# Swaps in a minibinder against an actinomycete S1E peptidase

The target was a peptidase of the S1E (streptogrisin A) subfamily from Actinomycetes.

Target sequence: MFSHASGRCITVTGGQGKDGSPLQIRDCSGSTAQKWTFASDGTIRAFGLCMDAAGASTANGTVVQLAKCNGGPAQQFRLNARHDLTNVMANQCVDVKDQSTANGTRLQLWTCAGTGNQKWSKK

Starting binder sequence: QDILERFSSPEARAAALRLREVLRRWKREGGTPEIIEEFIRAVEELAAVVGPEAYRAFYRALYREIR

Computed backbone of the complex, before any changes:
Amino acid sequence: MFSHASGRCITVTGGQGKDGSPLQIRDCSGSTAQKWTFASDGTIRAFGLCMDAAGASTANGTVVQLAKCNGGPAQQFRLNARHDLTNVMANQCVDVKDQSTANGTRLQLWTCAGTGNQKWSKK
Amino acid sequence: QDILERFSSPEARAAALRLREVLRRWKREGGTPEIIEEFIRAVEELAAVVGPEAYRAFYRALYREIR
């Protein structure tokens, strides 16, 4: 899964699947830290964990992380035809912080603005 | 007090009520496909009527109530 603004891939920080690991962009390498499964239940998974809005927060700047799959609304994501990756609960977009394209830039939830740092495609 | 009173509009109150009821069902029954779809519709409906910021403020209050 890569950002339109940079061509860089959503990556689990630290390269290991831990509850609470924040997500970032990194050069696409095909590593397991960049392998995402879009599950039929609306979750997006890596390392057997779920993409998650930290603390079930709806605030702008909410950390997007891996967390233990809990069946809750904070783990419902949709990639739509406009290439927005939305968190349903927050009614917000997965956003690369500050529109940065640099390796290691963190992901957050932010008000959907249609900017390239909020646009995603599967690889 | 009742968090639905945050909205004076009948449309906003109805949408907020639907959201509250589906989230209560989610807590009782889990996120079945039907409940998830209803949740999506309720979020979109409320956010369209009240705007995304007011929706999120309401959701935070609702989360505290239901938790």
């Amino acid at each position: 899964m890569f950002s339109h603004a940079s061509g860089r891939c959503i990556t689990v920080t630290g390269g290991q699947g831990k509850d609470g690991s924040p997500l970032q962009i990194r050069d696409c390498s095909g590593s397991t830290a960049q392998k995402w499964t879009f599950a039929s239940d609306g979750t997006i998974r890596a390392f057997g964990l779920c993409m998650d809005a930290a603390g079930a927060s709806t605030a702008n700047g909410t950390v997007v992380q891996l967390a233990k799959c809990n069946g809750g609304p904070a783990q419902q994501f949709r990639l739509n035809a406009r290439h927005d990756l939305t968190n349903v609960m927050a009614n917000q977009c997965v956003d690369v912080k500050d529109q940065s394209t640099a390796n290691g830039t963190r992901l957050q939830l932010w008000t959907c603005a249609g900017t390239g740092n909020q646009k995603w495609s599967k690889k | 007090q009742d968090i639905l009173e945050r909205f004076s509009s009948p449309e906003a109150r109805a949408a907020a009520l639907r959201l509250r009821e589906v989230l209560r069902r989610w807590k009782r029954e889990g996120g079945t496909p039907e409940i998830i779809e209803e949740f999506i519709r309720a979020v979109e409906e409320l956010a369209a009527v009240v705007g995304p910021e007011a929706y999120r403020a309401f959701y935070r209050a609702l989360y505290r109530e239901i938790r």

All structures and effects on binding described here were computed predictions, not measurements.

## I40Y+Y55M

Against the starting design, I40Y+Y55M was predicted to bind far worse. Binder I40, on helix 3, had rested against target V88. Binder Y55, on helix 4, had touched target M89 and N91 and hydrogen-bonded to the M89 backbone. Methionine lacks the hydroxyl for that bond, and tyrosine may have crowded position 40, but the candidate could not be placed reliably and neither swap was isolated.

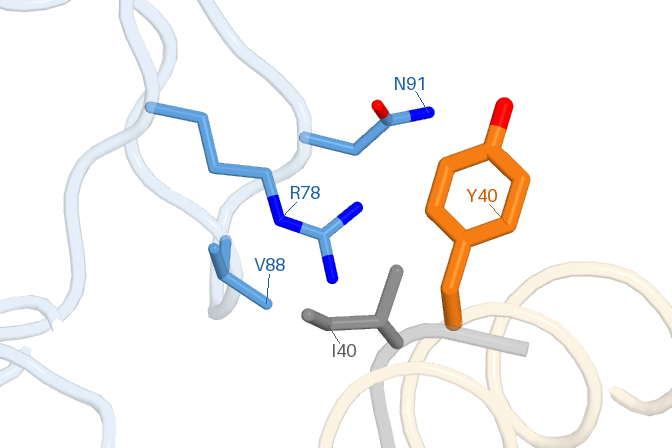
I40Y near target R78, V88 and N91, with the old side chain gray, the new one orange and target residues blue. In every panel, a dashed line is a polar contact in that particular model; the discussion ignores those that don't recur across predictions.

## W26N+I36N

Once W26N+I36N was made, the binder was expected to grip far more loosely than the start. Binder W26, on helix 2, had lain against target G72, P73 and Q76 and hydrogen-bonded to the G71 backbone. Binder I36, on helix 3, had also met Q76. No dependable binding arrangement emerged, perhaps because two small polar side chains could not cover that surface.

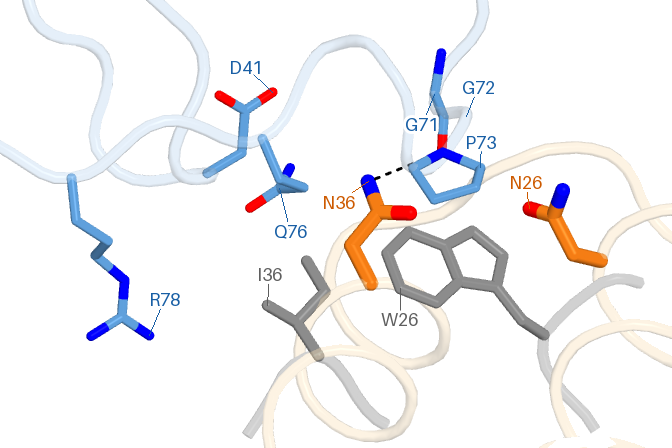
W26N+I36N beside target G71, G72, P73 and Q76.

## W26L

Following W26L, predicted binding was far weaker than at the start, and the binder's placement was uncertain. Leucine kept the position hydrophobic, so that alone seemed insufficient. The target's G71–P73 loop probably needed tryptophan's broad ring, its hydrogen-bond donor, or both.

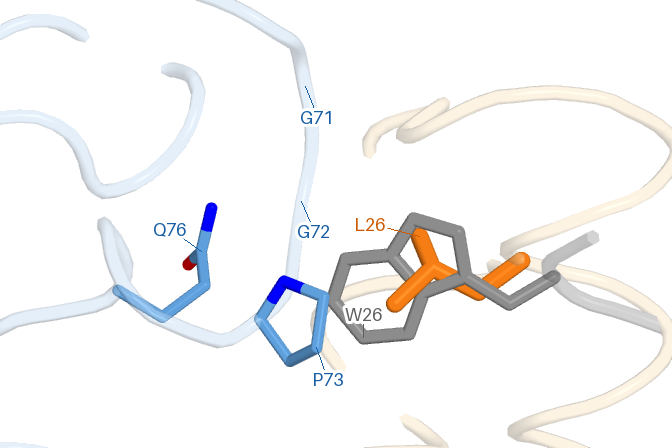
W26L beside target G71, G72, P73 and Q76.

## R56L

The R56L swap seemed to hurt the starting design's predicted binding badly. Binder R56, on helix 4, had touched target T58, A90 and Q92 and hydrogen-bonded to T111. Leucine, shorter and nonpolar, plausibly suited this largely polar patch poorly, though there was no trustworthy complex to inspect.

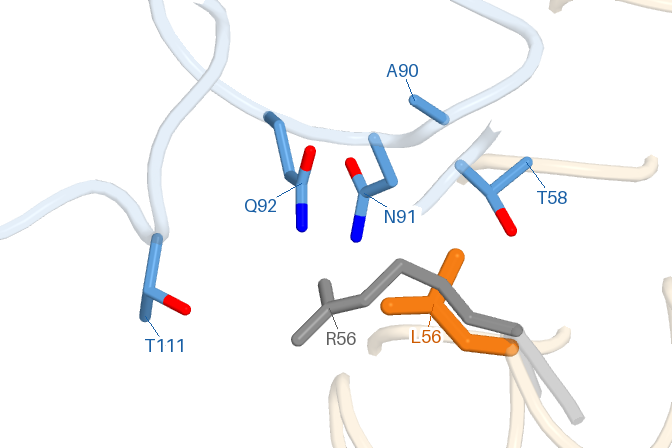
R56L among target T58, A90, Q92 and T111.

## F39L

Relative to the start, F39L came out far worse in the prediction. Binder F39, on helix 3, had spanned target P73, V88 and M89, whereas leucine reached only the last two. Binder L23 and I40 picked up contacts, while R56 lost target A90 and T111. The ring apparently bridged this hydrophobic patch in a way that nearby residues could not replace.

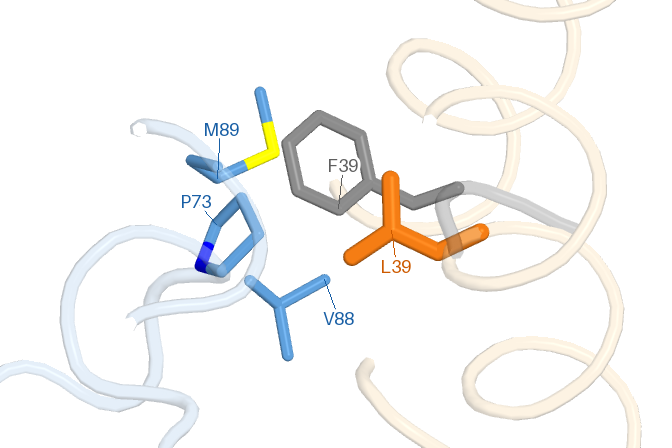
F39L beside target P73, V88 and M89.

## W26R+A47E

With W26R+A47E in place, the modelled grip was far looser than the starting design's, with no credible placement. Arginine can donate hydrogen bonds but lacks the large ring that had covered target P73. Binder A47, on helix 3, had only grazed target N91, and the glutamate's share of the loss remained unknown.

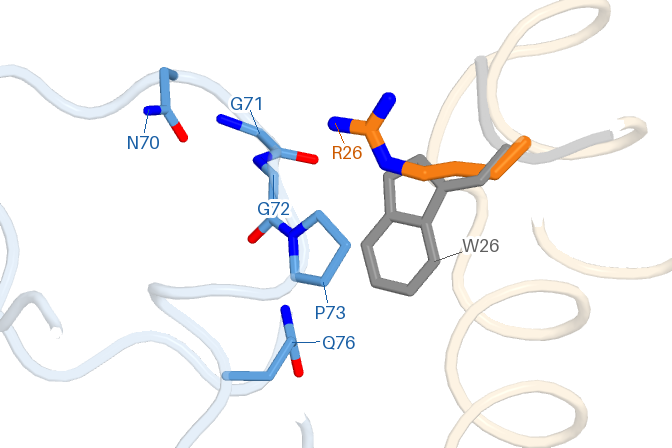
W26R, laid onto the earlier design's pose, near target G71, G72, P73 and Q76.

## R60S+Y63Q

Following R60S+Y63Q, the binder was predicted to bind more strongly than the start. Both positions lay on helix 4. Binder S60 kept the hydrogen bond that arginine had made to target T58, while Q63 replaced tyrosine's packing against target A56 with a bond to its backbone. Binder R56 gave up target A90 and T111 and bonded to the T58 backbone.

Backbone groups in a loop are often free to pair with polar side chains, which may explain the gain. Both swaps were carried forward in the best design so far.

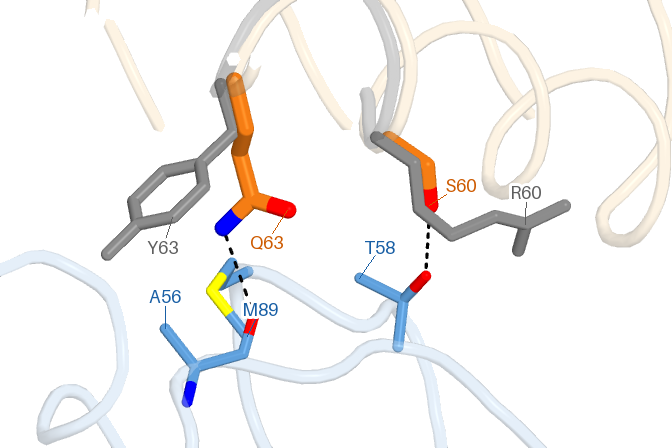
R60S+Y63Q near target A56, T58 and M89.

## W26S

The W26S swap appeared very damaging to the predicted binding of the best design so far. The candidate had no convincing position on the target. Serine was presumably too short to reproduce either tryptophan's bond to target G71 or its packing along the loop.

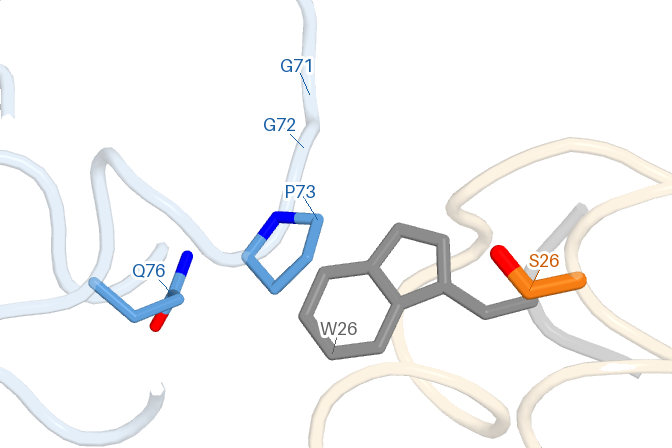
W26S beside target G71, G72, P73 and Q76.

## R56Y+Q63T

Compared with the best design so far, R56Y+Q63T was computed to be far worse. Binder Y56 leaned on target T58 and A59 without arginine's backbone bond, T63 no longer held target A56, and S60 lost its bond to T58. Stripping hydrogen bonds from this loop probably outweighed the new packing, which included binder Y55 against target A90.

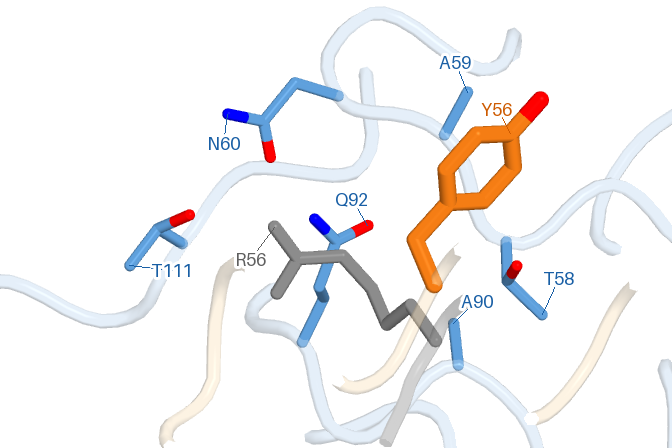
R56Y near target T58, A59, Q92 and T111.

## L23V

Once L23V was made, the binder was expected to grip about as tightly as the best design so far. Binder L23, on helix 2, had only brushed target P73, and valine made no lasting contact, suggesting a peripheral position. Binder R56 regained its bond to target T111 without evident benefit. The swap was not kept.

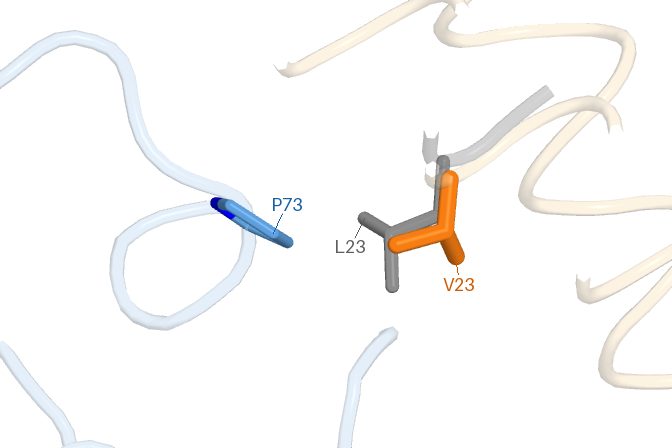
L23V near target P73.

## F39Y+R56H

Following F39Y+R56H, modelled binding was weaker than in the best design so far. Binder Y39 still spanned target P73, V88 and M89. Binder H56 kept the bond to the target T58 backbone, added another to that residue and traded Q92 for A59, while binder S60 lost its T58 bond. With so much preserved, the contacts did not clearly explain the decline.

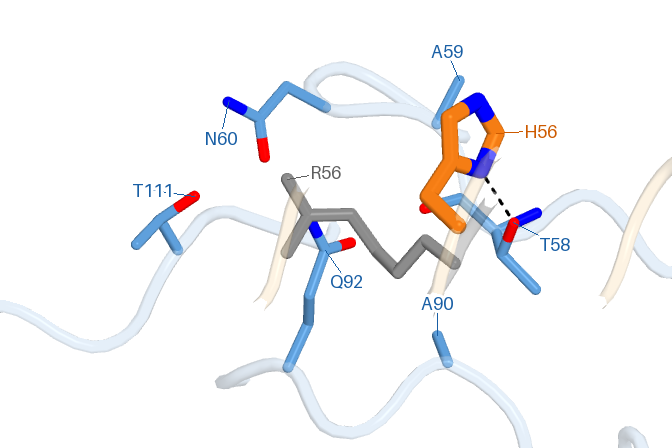
R56H near target T58, A59 and Q92.

## I36M+I40V

The I36M+I40V pair seemed to hurt greatly, by prediction, next to the best design so far. Binder M36 retained target Q76 and added D41, and V40 still met target V88. These helix 3 contacts offered no explanation, and neither swap could be blamed alone.

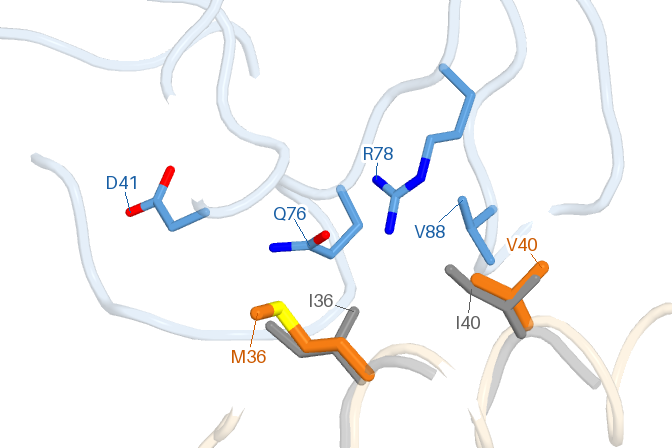
I36M+I40V near target D41, Q76, R78 and V88.

## I40A

Against the best design so far, I40A was predicted to bind better. Isoleucine had pressed on target V88, whereas alanine only skimmed V88 and R78. Less bulk may have let helix 3 settle more comfortably, although the contacts did not establish this. The swap joined R60S+Y63Q in the best design so far.

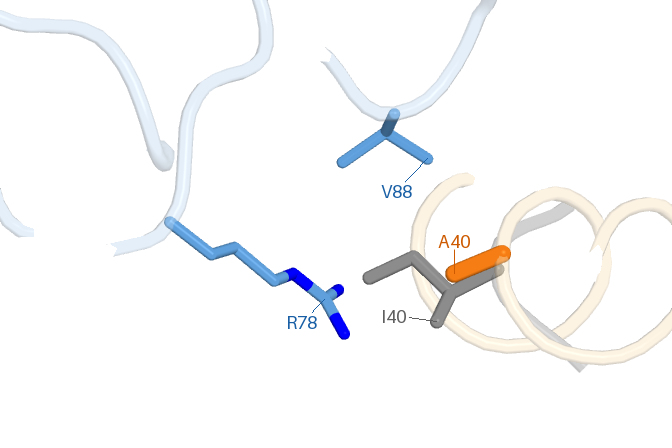
I40A beside target R78 and V88.

## G31L+E37R

With G31L+E37R made, the expected grip was looser than that of the best design so far. Binder G31, in a loop, had lightly touched target G71, and leucine met target D41 instead. On helix 3, binder E37 had formed a salt bridge with target R78, while R37 found no stable partner. Like charges may have repelled, or the loop may have missed glycine's flexibility.

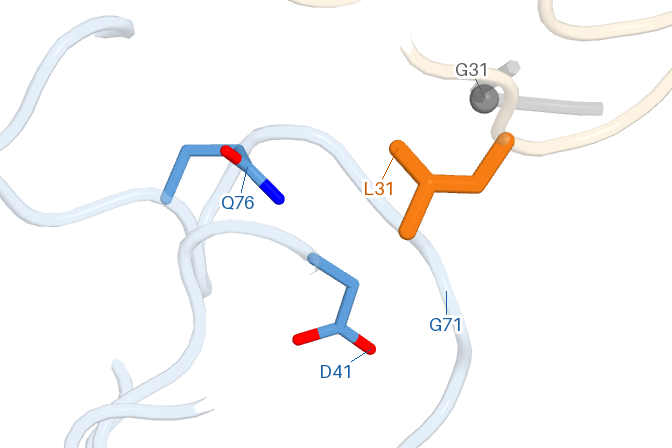
G31L near target D41, G71 and Q76.

## W26V+I36N

Following W26V+I36N, computed binding fell far below the best design so far. Binder V26 retained only target P73 from tryptophan's partners, while N36 kept target Q76 and bonded to the D41 backbone. Binder G31, P33 and A40 gained contacts, but V43 lost target N91. The result fitted the other losses of W26, without isolating that swap.

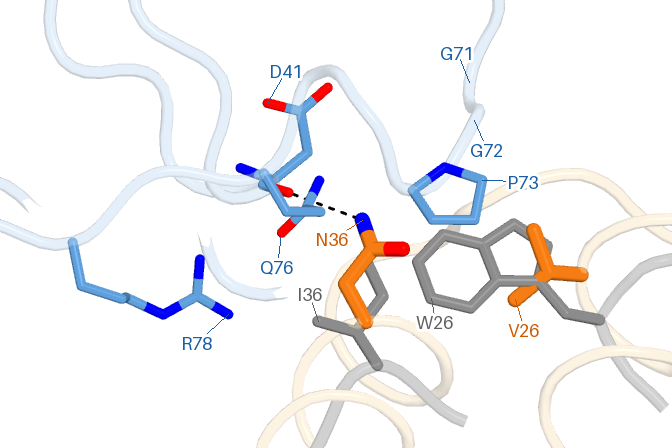
W26V+I36N near target D41, G71, P73 and Q76.

## E37S+S60R

The E37S+S60R pair seemed to leave predicted binding about level with the best design so far, and was not kept. Binder S37 lost the salt bridge to target R78, while position 60 by now only grazed target T58 as either serine or arginine. Unless the swaps offset each other, neither the bridge nor S60 was essential.

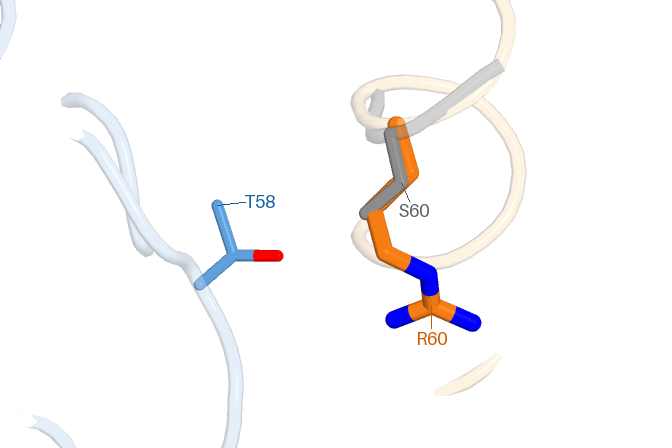
S60R beside target T58.

## I40A+R60S+Y63Q

The best design overall carried I40A+R60S+Y63Q. It was predicted to bind far better than the start, with a confidently modelled interface.

Final binder sequence: QDILERFSSPEARAAALRLREVLRRWKREGGTPEIIEEFARAVEELAAVVGPEAYRAFYSALQREIR

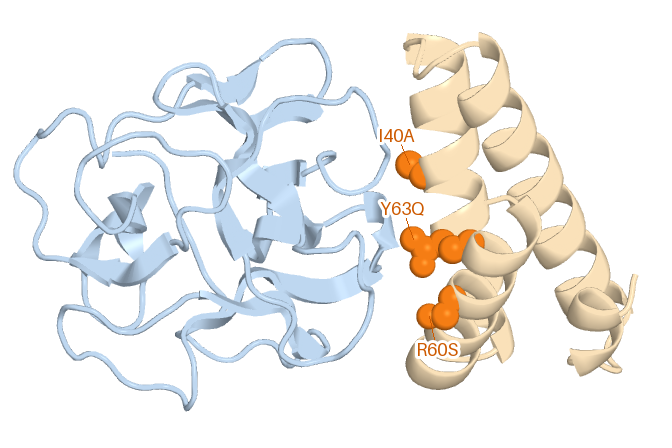
The whole final complex, with the target pale blue, the binder pale orange and the I40A+R60S+Y63Q side chains as orange spheres.

## What this target wanted from a binder

The predictions favored two aromatic anchors: binder W26 along the target's G71–P73 loop, and binder F39 across target P73, V88 and M89. Every candidate lacking W26 fared far worse, as did the one with leucine at 39.

On helix 4, they favored side chains able to hydrogen-bond to the target's backbone: Y55 to target M89, R56 to target T58 and Q63 to target A56. Of these, only R56 was swapped alone. Binder I36, V43 and Y59 supplied further packing, though I36 changed only in pairs and the other two never changed. Alanine was preferred to isoleucine at binder position 40, while positions 23 and 60 appeared tolerant.

The predictions argued against shrinking the aromatic anchors or replacing binder R56 and, more tentatively, against putting a positive charge opposite target R78. Extra contacts elsewhere did not rescue candidates that had lost an anchor.